# Fitting an antibody to the charged face of a TusA family protein

How does an antibody grip a surface that is both oily and highly charged? The target, a sulfurtransferase TusA family protein from Sphingomonadales, presents a loop and helices in which leucines and a proline lie among arginines and acidic residues. Covering the nonpolar parts risks burying a charge without a partner.

Target: MPCQAINIDARGLRCPLPALRLARAVRENGPGTYSLAADDPAATLDIPALCAERGWHLTAAGEGVFHVTVPLSPNSPSA

Starting antibody Fv: VH: EVQLVESGGGLIQPGGSLRLSCVVSGFTISSYVMSWIRQAPGKGLEWVSVITRTGSTNYADSVKGRFTISRDSSQNTLYLQMNSLRAEDTAVYYCARLRDGFDAWGQGTLVTVSS VL: DIQMTQSPSPLSASVGDRVTITCQASQDVSDEVNWYQQKPGKAPKLLIHDASYLQAGVPSRFSGSGSGTDFTFTISSLQPEDIATYYCQQIGYLPFTFGGGTKVEIK

Co-folded model of the target and the binder:
């Protein structure tokens, strides 16, 4: 069973930094659930775009928090 | 095959303006974070500017207010508008794609600012 | 701004030598350090991202390590084609900053 989401605190960072922090965390930790805190208004567009490009599922977003699920398969994003 | 090709460099007097272009192929420019990085002759690398996937921009303090990064997704082209040029802006200017690091670079275009 | 202090510069070594280049950040940048190779007249080439991750197609003699403020780049057995200038770069904070470079030469 999944034990915990990996928390990434990118508050105070301007884009593209929140997206870079998420991408690094995923590379280091692999498939699983991530919670990213980011308060640059541009992150509301940049994080969904990264997730779409990489095939990661943005499962919730609001009030500067992004919940992302990275699947086991590295192949195509969902249609 | 990923390819980035810069153009628009040249000799200009201080106070002048130039626009650099970077035409990319092998990927869609708006799907990646793109940047300009420069290198003065015989010197090291200096980051200049970044544009995010959604069009937000950031700049090095040395160029803020004088340089503008932009792109045209329909032409798959990145731009750098350089105004109020100074001698210290003399450099080879590289266009680069940022993923986990700057993993794709053009060959650069030389800008010389001299009286 | 985060300063990246790179040493040694320059560096002379023989073919087959182990080459070590260090980079010190003025603040903690976690793993957010990349290493680039630049040959004369050419654009830089990314070798290592996030301190230790080798780019696809880069020979395994190249490696990197470190976290926080102290980072090391190593060529385990120097080859003639490795003559180049090497740069570290932090991308943990804006502005992104590079080290001053280490020119590696063959004795």
């Amino acid at each position: 069973m999944p034990c915990q989401a990996i928390n990434i605190d990118a508050r105070g960072l301007r884009c593209p930094l929140p997206a870079l922090r998420l991408a690094r965390a995923v590379r280091e930790n692999g498939p699983g659930t991530y919670s990213l805190a980011a308060d640059d208004p541009a992150a509301t567009l940049d994080i969904p775009a990264l997730c779409a490009e990489r095939g990661w599922h943005l499962t919730a977003a609001g009030e500067g928090v992004f919940h992302v699920t990275v699947p086991l398969s590295p192949n195509s994003p969902s249609a | 095959e990923v390819q980035l090709v810069e153009s628009g460099g040249g000799l200009i007097q201080p106070g002048g303006s130039l626009r650099l272009s970077c035409v990319v192929s092998g990927f869609t420019i708006s799907s990646y974070v793109m940047s300009w990085i420069r290198q003065a002759p015989g010197k090291g690398l200096e980051w200049v500017s970044v544009i995010t996937r959604t069009g937000s921009t950031n700049y090095a303090d040395s160029v803020k207010g004088r340089f503008t990064i932009s792109r045209d997704s329909s032409q798959n082209t990145l731009y750098l508008q350089m105004n109020s040029l100074r001698a210290e802006d003399t450099a080879v200017y590289y266009c680069a794609r940022l993923r986990d690091g700057f993993d794709a670079w053009g060959q650069g275009t030389l800008v010389t600012v001299s009286s | 701004d985060i300063q990246m202090t790179q040493s040694p510069s320059p560096l002379s070594a023989s073919v087959g030598d182990r080459v070590t280049i260090t980079c010190q950040a003025s603040q903690d940048v976690s793993d957010e350090v990349n290493w680039y190779q630049q040959k004369p007249g050419k654009a830089p080439k990314l070798l290592i991202h996030d301190a230790s991750y080798l780019q696809a197609g880069v020979p395994s003699r190249f490696s990197g390590s470190g976290s926080g403020t102290d980072f090391t780049f190593t060529i385990s057995s120097l080859q003639p084609e490795d003559i180049a200038t090497y740069y570290c770069q932090q991308i943990g904070y804006l502005p992104f900053t590079f080290g001053g470079g280490t020119k590696v030469e063959i004795k």

Numbering is sequential along each chain. Every structure and every effect on binding here is computed rather than measured. Each variant is compared with the parent, the best design so far.

## Heavy-chain Y32G

Problem: How would heavy-chain Y32G change engagement with the target?

Solution: Predicted engagement is unchanged. This CDR-H1 tyrosine only grazes target E53, and glycine makes no steady contact, so the ring seems to contribute little.

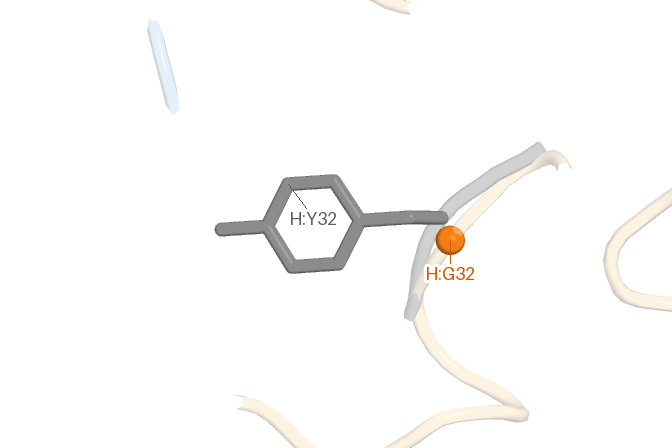
Heavy-chain Y32G, with the old binder laid onto the new pose (old side chain gray, new orange; target residues, blue elsewhere, are too distant to draw). Dashes in these pictures mark polar contacts in a single prediction; the discussion ignores those that don't recur across predictions.

## Light-chain L94Y

Problem: Is binding lost with light-chain L94Y?

Solution: No, it is predicted to hold. In CDR-L3, tyrosine keeps leucine's contacts with target R14 and L17, adds C15 and P16, and hydrogen-bonds to the C15 backbone. Heavy-chain V50 and T52 lose P16, and heavy-chain N58 loses its own bond to C15, suggesting an even trade.

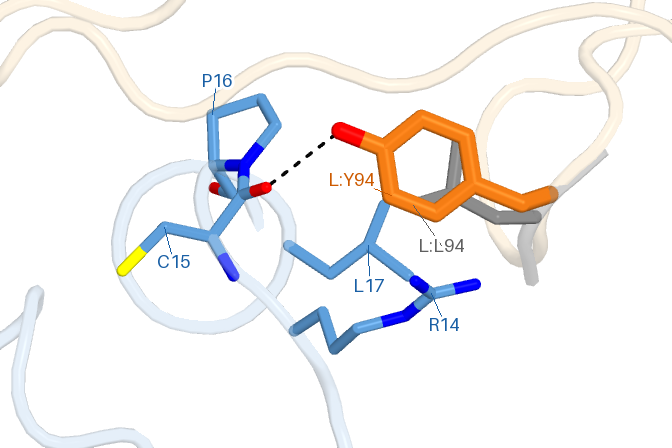
Light-chain L94Y beside target R14, C15, P16 and L17.

## Heavy-chain T52F with light-chain S30G and D31I

Problem: Is it true that heavy-chain T52F with light-chain S30G and D31I would leave binding unaffected?

Solution: No, predicted binding drops sharply. In the parent, the CDR-H2 threonine rests against target C15 and P16, while the CDR-L1 serine and aspartate hydrogen-bond and salt-bridge, respectively, to target R24. The variant has no reliable placement. Crowding the loop or stripping R24 of partners could each be responsible.

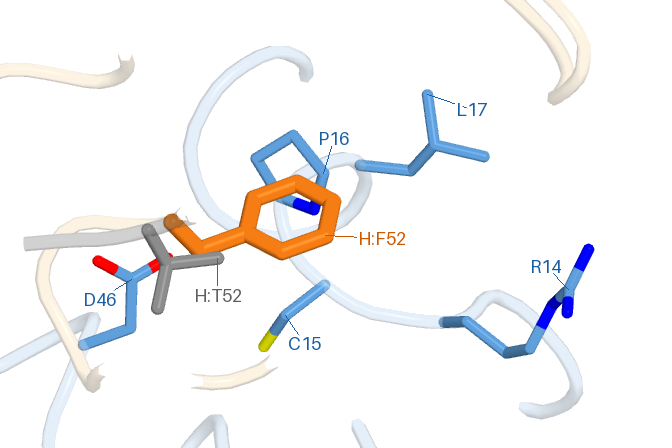
Heavy-chain T52F, laid onto the parent's pose, near target C15, P16 and D46.

## Heavy-chain L98R

Problem: Can heavy-chain L98R be regarded as beneficial?

Solution: No, it is predicted to be severely detrimental. The CDR-H3 leucine lies against target L20, and with arginine the complex cannot be modelled confidently. A positive charge probably fits poorly on a nonpolar patch flanked by arginines.

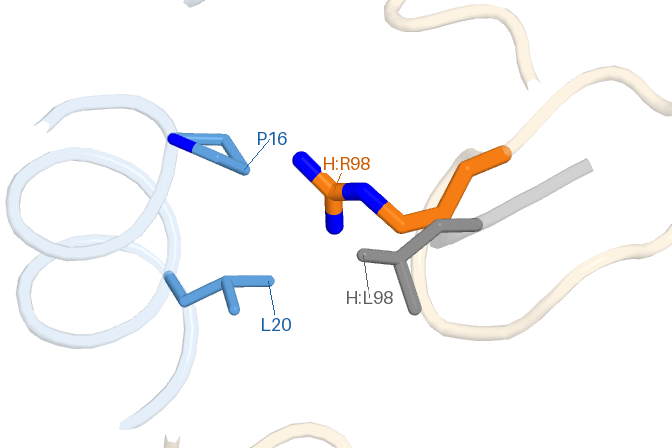
Heavy-chain L98R near target P16 and L20.

## Light-chain E32W, I91L and F96Y

Problem: How would light-chain E32W, I91L and F96Y change engagement?

Solution: They weaken predicted engagement. In the parent, E32 in CDR-L1 forms salt bridges with target R21 and R24. In CDR-L3, I91 brushes target L17 and L20, and F96 sits against L17. The variant's pose is uncertain, and no single mutation can be blamed.

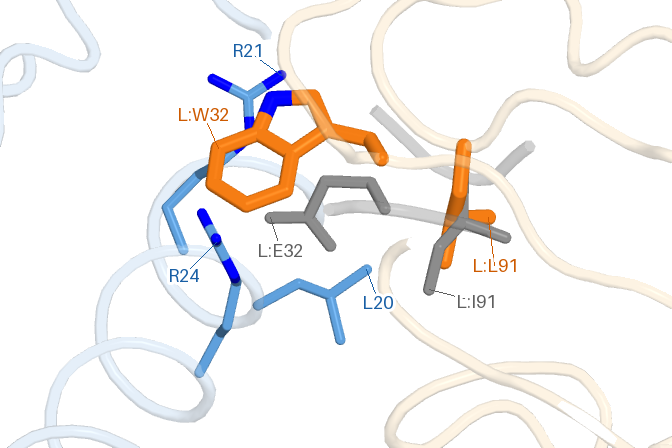
Light-chain E32W and I91L near target L20, R21 and R24.

## Heavy-chain Y32V, R53E and R99W

Problem: Is binding lost with heavy-chain Y32V, R53E and R99W?

Solution: No, modelled binding is preserved. Valine makes no steady contact. Nor does the CDR-H2 glutamate, which gives up arginine's salt bridges to target D46 and E53 and its packing against A49 and L50. In CDR-H3, tryptophan lies against target R54, replacing a like charge. Heavy-chain T52 and T54 gain hydrogen bonds to D46, while the light chain loses packing against target R27. These changes may cancel.

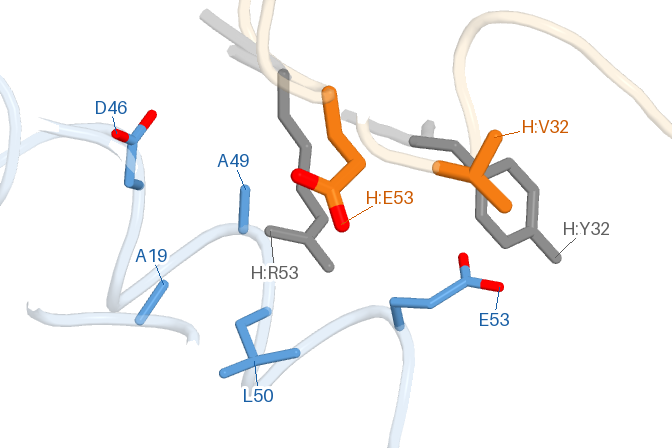
Heavy-chain R53E and Y32V near target D46, A49, L50 and E53.

## Light-chain F96V

Problem: Is it true that light-chain F96V would leave binding unaffected?

Solution: No, binding is expected to drop. No convincing pose emerges, and valine may be too short to cover target L17 as phenylalanine does. The earlier tyrosine variant also declined, though it carried other mutations.

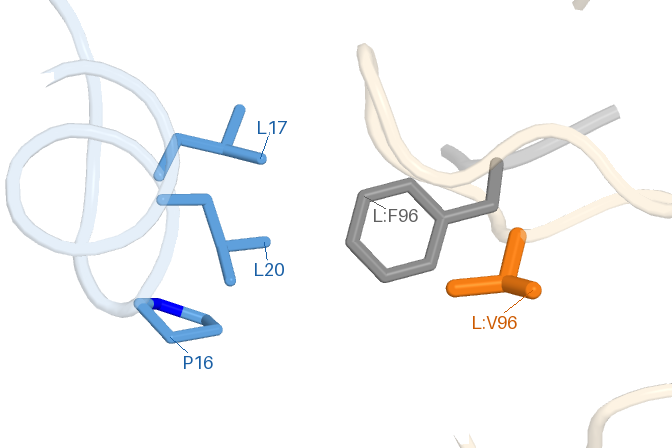
Light-chain F96V near target P16, L17 and L20.

## Heavy-chain Y32F with light-chain D31E and Y53W

Problem: Can heavy-chain Y32F with light-chain D31E and Y53W be regarded as beneficial?

Solution: No, the combination is computed to be inconsequential. Phenylalanine leans more firmly on target E53. Glutamate keeps the salt bridge to target R24 but remains near the like-charged E28, and the CDR-L2 tryptophan meets target R27 as tyrosine did. Heavy-chain N58 loses its backbone bond, but the chemistry is largely conserved.

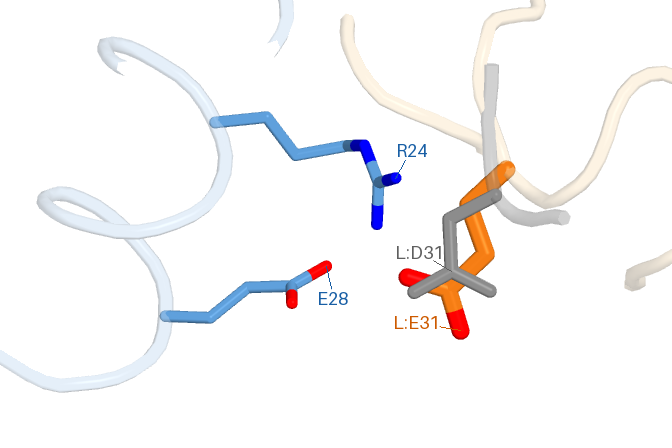
Light-chain D31E beside target R24 and E28.

## Heavy-chain Y32N

Problem: How would heavy-chain Y32N change engagement?

Solution: It leaves predicted engagement unchanged. Asparagine, like tyrosine, only skims target E53, again suggesting a peripheral position.

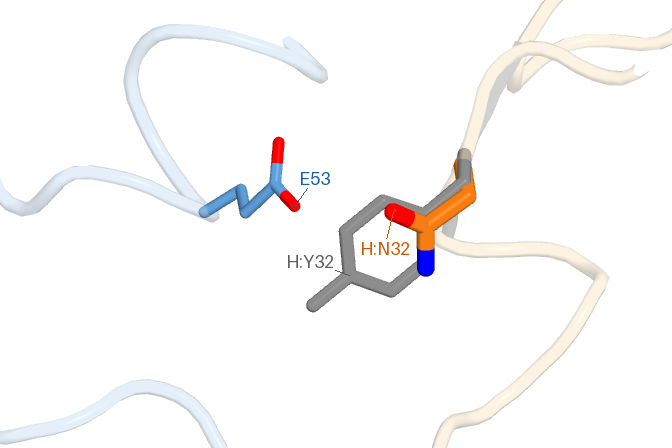
Heavy-chain Y32N near target E53.

## Heavy-chain T54A

Problem: Is binding lost with heavy-chain T54A?

Solution: No, predicted binding is gained. Threonine touches target L45, whereas alanine touches both L45 and D46. The smaller side chain may let CDR-H2 settle closer to this helix. This variant becomes the parent.

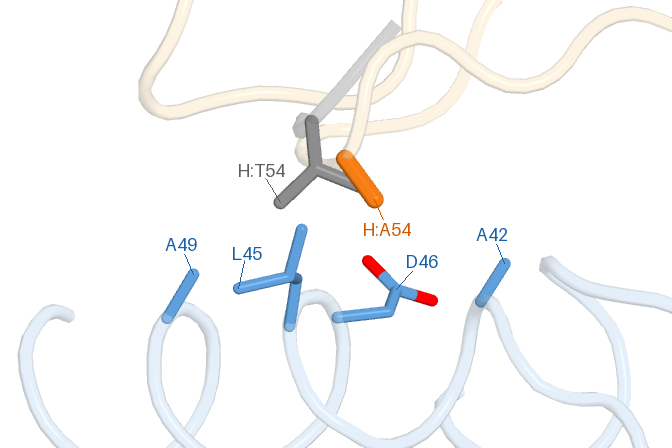
Heavy-chain T54A near target A42, L45, D46 and A49.

## Heavy-chain T52I

Problem: Is it true that heavy-chain T52I would leave binding unaffected?

Solution: No, predicted binding drops. Isoleucine keeps target C15 and P16 and adds A42, so the contacts alone do not explain the decline. Like the earlier phenylalanine, it is bulkier than threonine and lacks a hydroxyl, which may matter near target D46.

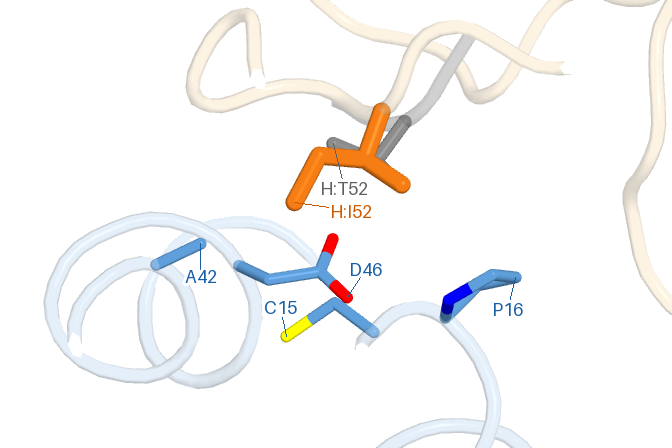
Heavy-chain T52I among target C15, P16, A42 and D46.

## Heavy-chain R99E

Problem: Can heavy-chain R99E be regarded as beneficial?

Solution: Yes, the predicted benefit is large. In the current parent, arginine pairs with target E53 but sits near target R54. Glutamate turns that repulsion into a salt bridge, which may explain why it helps where the variant with uncharged tryptophan did not. Heavy-chain S31 and T52 gain hydrogen bonds to target E53 and D46, respectively, while heavy-chain R53 loses its salt bridges to both and heavy-chain Y32 leaves E53. The mutation is carried forward.

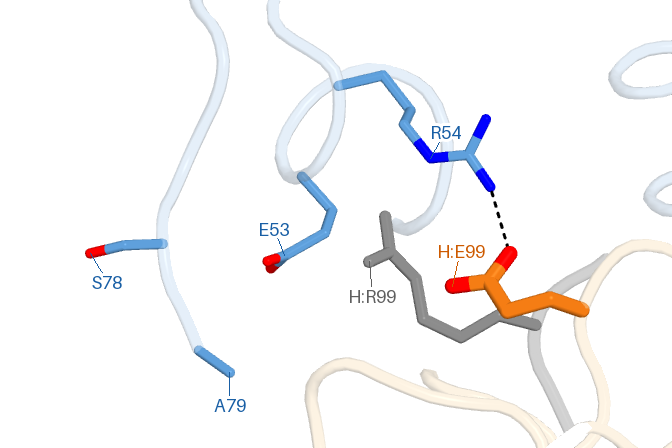
Heavy-chain R99E near target E53 and R54.

## Heavy-chain S56N with light-chain V29I and E32W

Problem: How would heavy-chain S56N with light-chain V29I and E32W change engagement?

Solution: They strengthen predicted engagement. In CDR-H2, asparagine keeps serine's hydrogen bond to target D46, trades contact with C15 for A42 and D46, and bonds to the A42 backbone. Position 29 makes no steady contact either way. Tryptophan exchanges two salt bridges for packing across target L20, R21 and R24, where its broad ring plausibly suits both leucine and arginine. Credit cannot be divided, but E32W is evidently tolerated here, despite its presence in an earlier weakened variant. All three are kept.

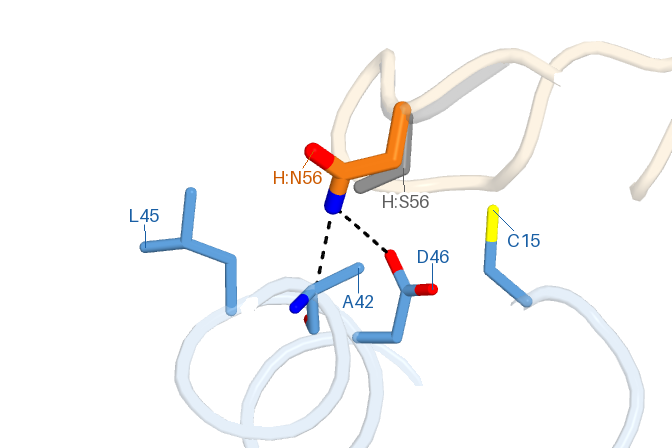
Heavy-chain S56N near target C15, A42, L45 and D46.

## Heavy-chain V33I

Problem: Is binding lost with heavy-chain V33I?

Solution: No, it is preserved in the prediction. The longer CDR-H1 side chain keeps target P16 and also reaches L20, without evident benefit.

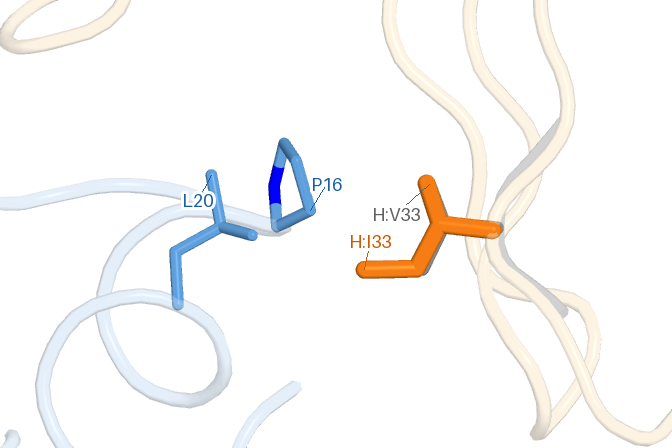
Heavy-chain V33I beside target P16 and L20.

## Light-chain Y53N

Problem: Is it true that light-chain Y53N would leave binding unaffected?

Solution: Yes, predicted binding is essentially unaffected. Tyrosine now only grazes target R27, so losing that contact probably costs little.

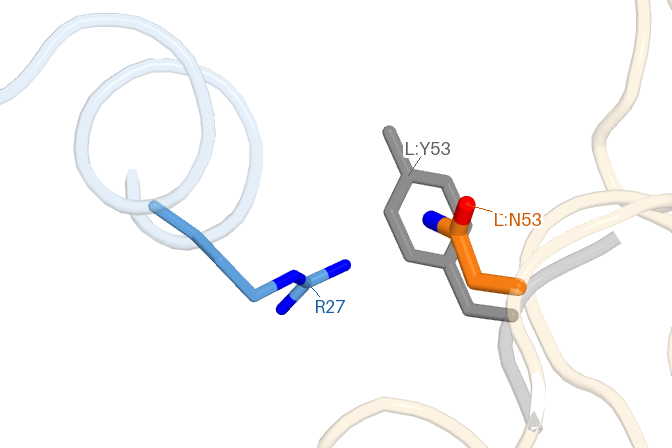
Light-chain Y53N near target R27.

## Heavy-chain N58W

Problem: Can heavy-chain N58W be regarded as beneficial?

Solution: No, the predicted harm is large. Tryptophan retains the hydrogen bond to the target C15 backbone and adds packing against R14. Heavy-chain R53 and light-chain H49 also gain contacts. However, heavy-chain V50 loses target P16, and heavy-chain S31 and T52 lose their bonds to target E53 and D46. The bulky ring may shift CDR-H2 out of place.

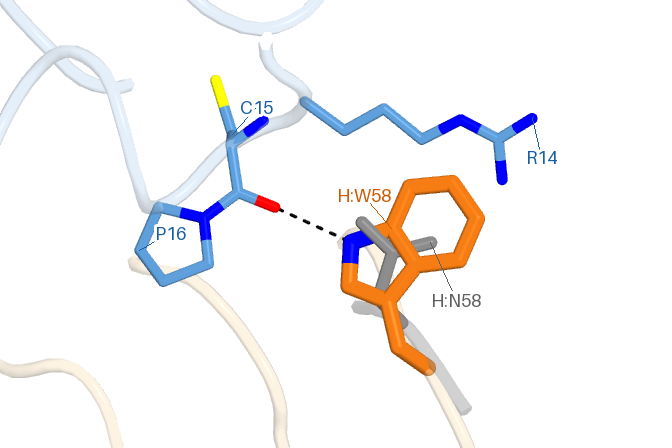
Heavy-chain N58W beside target R14, C15 and P16.

## What this target wants

The best design combines heavy-chain T54A, S56N and R99E with light-chain V29I and E32W. Its interface is modelled with confidence, and its predicted binding is far better than the starting antibody's.

Final design: VH: EVQLVESGGGLIQPGGSLRLSCVVSGFTISSYVMSWIRQAPGKGLEWVSVITRAGNTNYADSVKGRFTISRDSSQNTLYLQMNSLRAEDTAVYYCARLEDGFDAWGQGTLVTVSS VL: DIQMTQSPSPLSASVGDRVTITCQASQDISDWVNWYQQKPGKAPKLLIHDASYLQAGVPSRFSGSGSGTDFTFTISSLQPEDIATYYCQQIGYLPFTFGGGTKVEIK

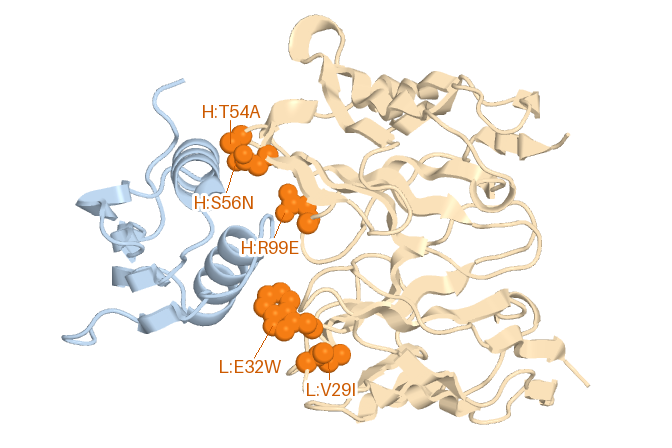
The final complex, with the target pale blue, the binder pale orange and side chains that differ from the start as orange spheres.

The predictions favor nonpolar cover for target P16, L17 and L20, supplied by heavy-chain V33 and V50 and light-chain I91, L94 and F96. Light-chain W32 extends that cover, though it was never tested alone.

Around this patch, they favor acids facing arginines: heavy-chain E99 for target R54, heavy-chain D100 and light-chain D50 for R27, and light-chain D31 and D50 for R24. Along target C15 and A42 to D46, compact residues fare best: alanine at heavy-chain 54, and hydrogen-bonding T52, N56 and N58. Heavy-chain 32 and light-chain 53 appear permissive.

The predictions argue against added bulk at heavy-chain 52 or 58, arginine at heavy-chain 98 or 99, and shrinking light-chain F96, even when a mutation brings extra contacts.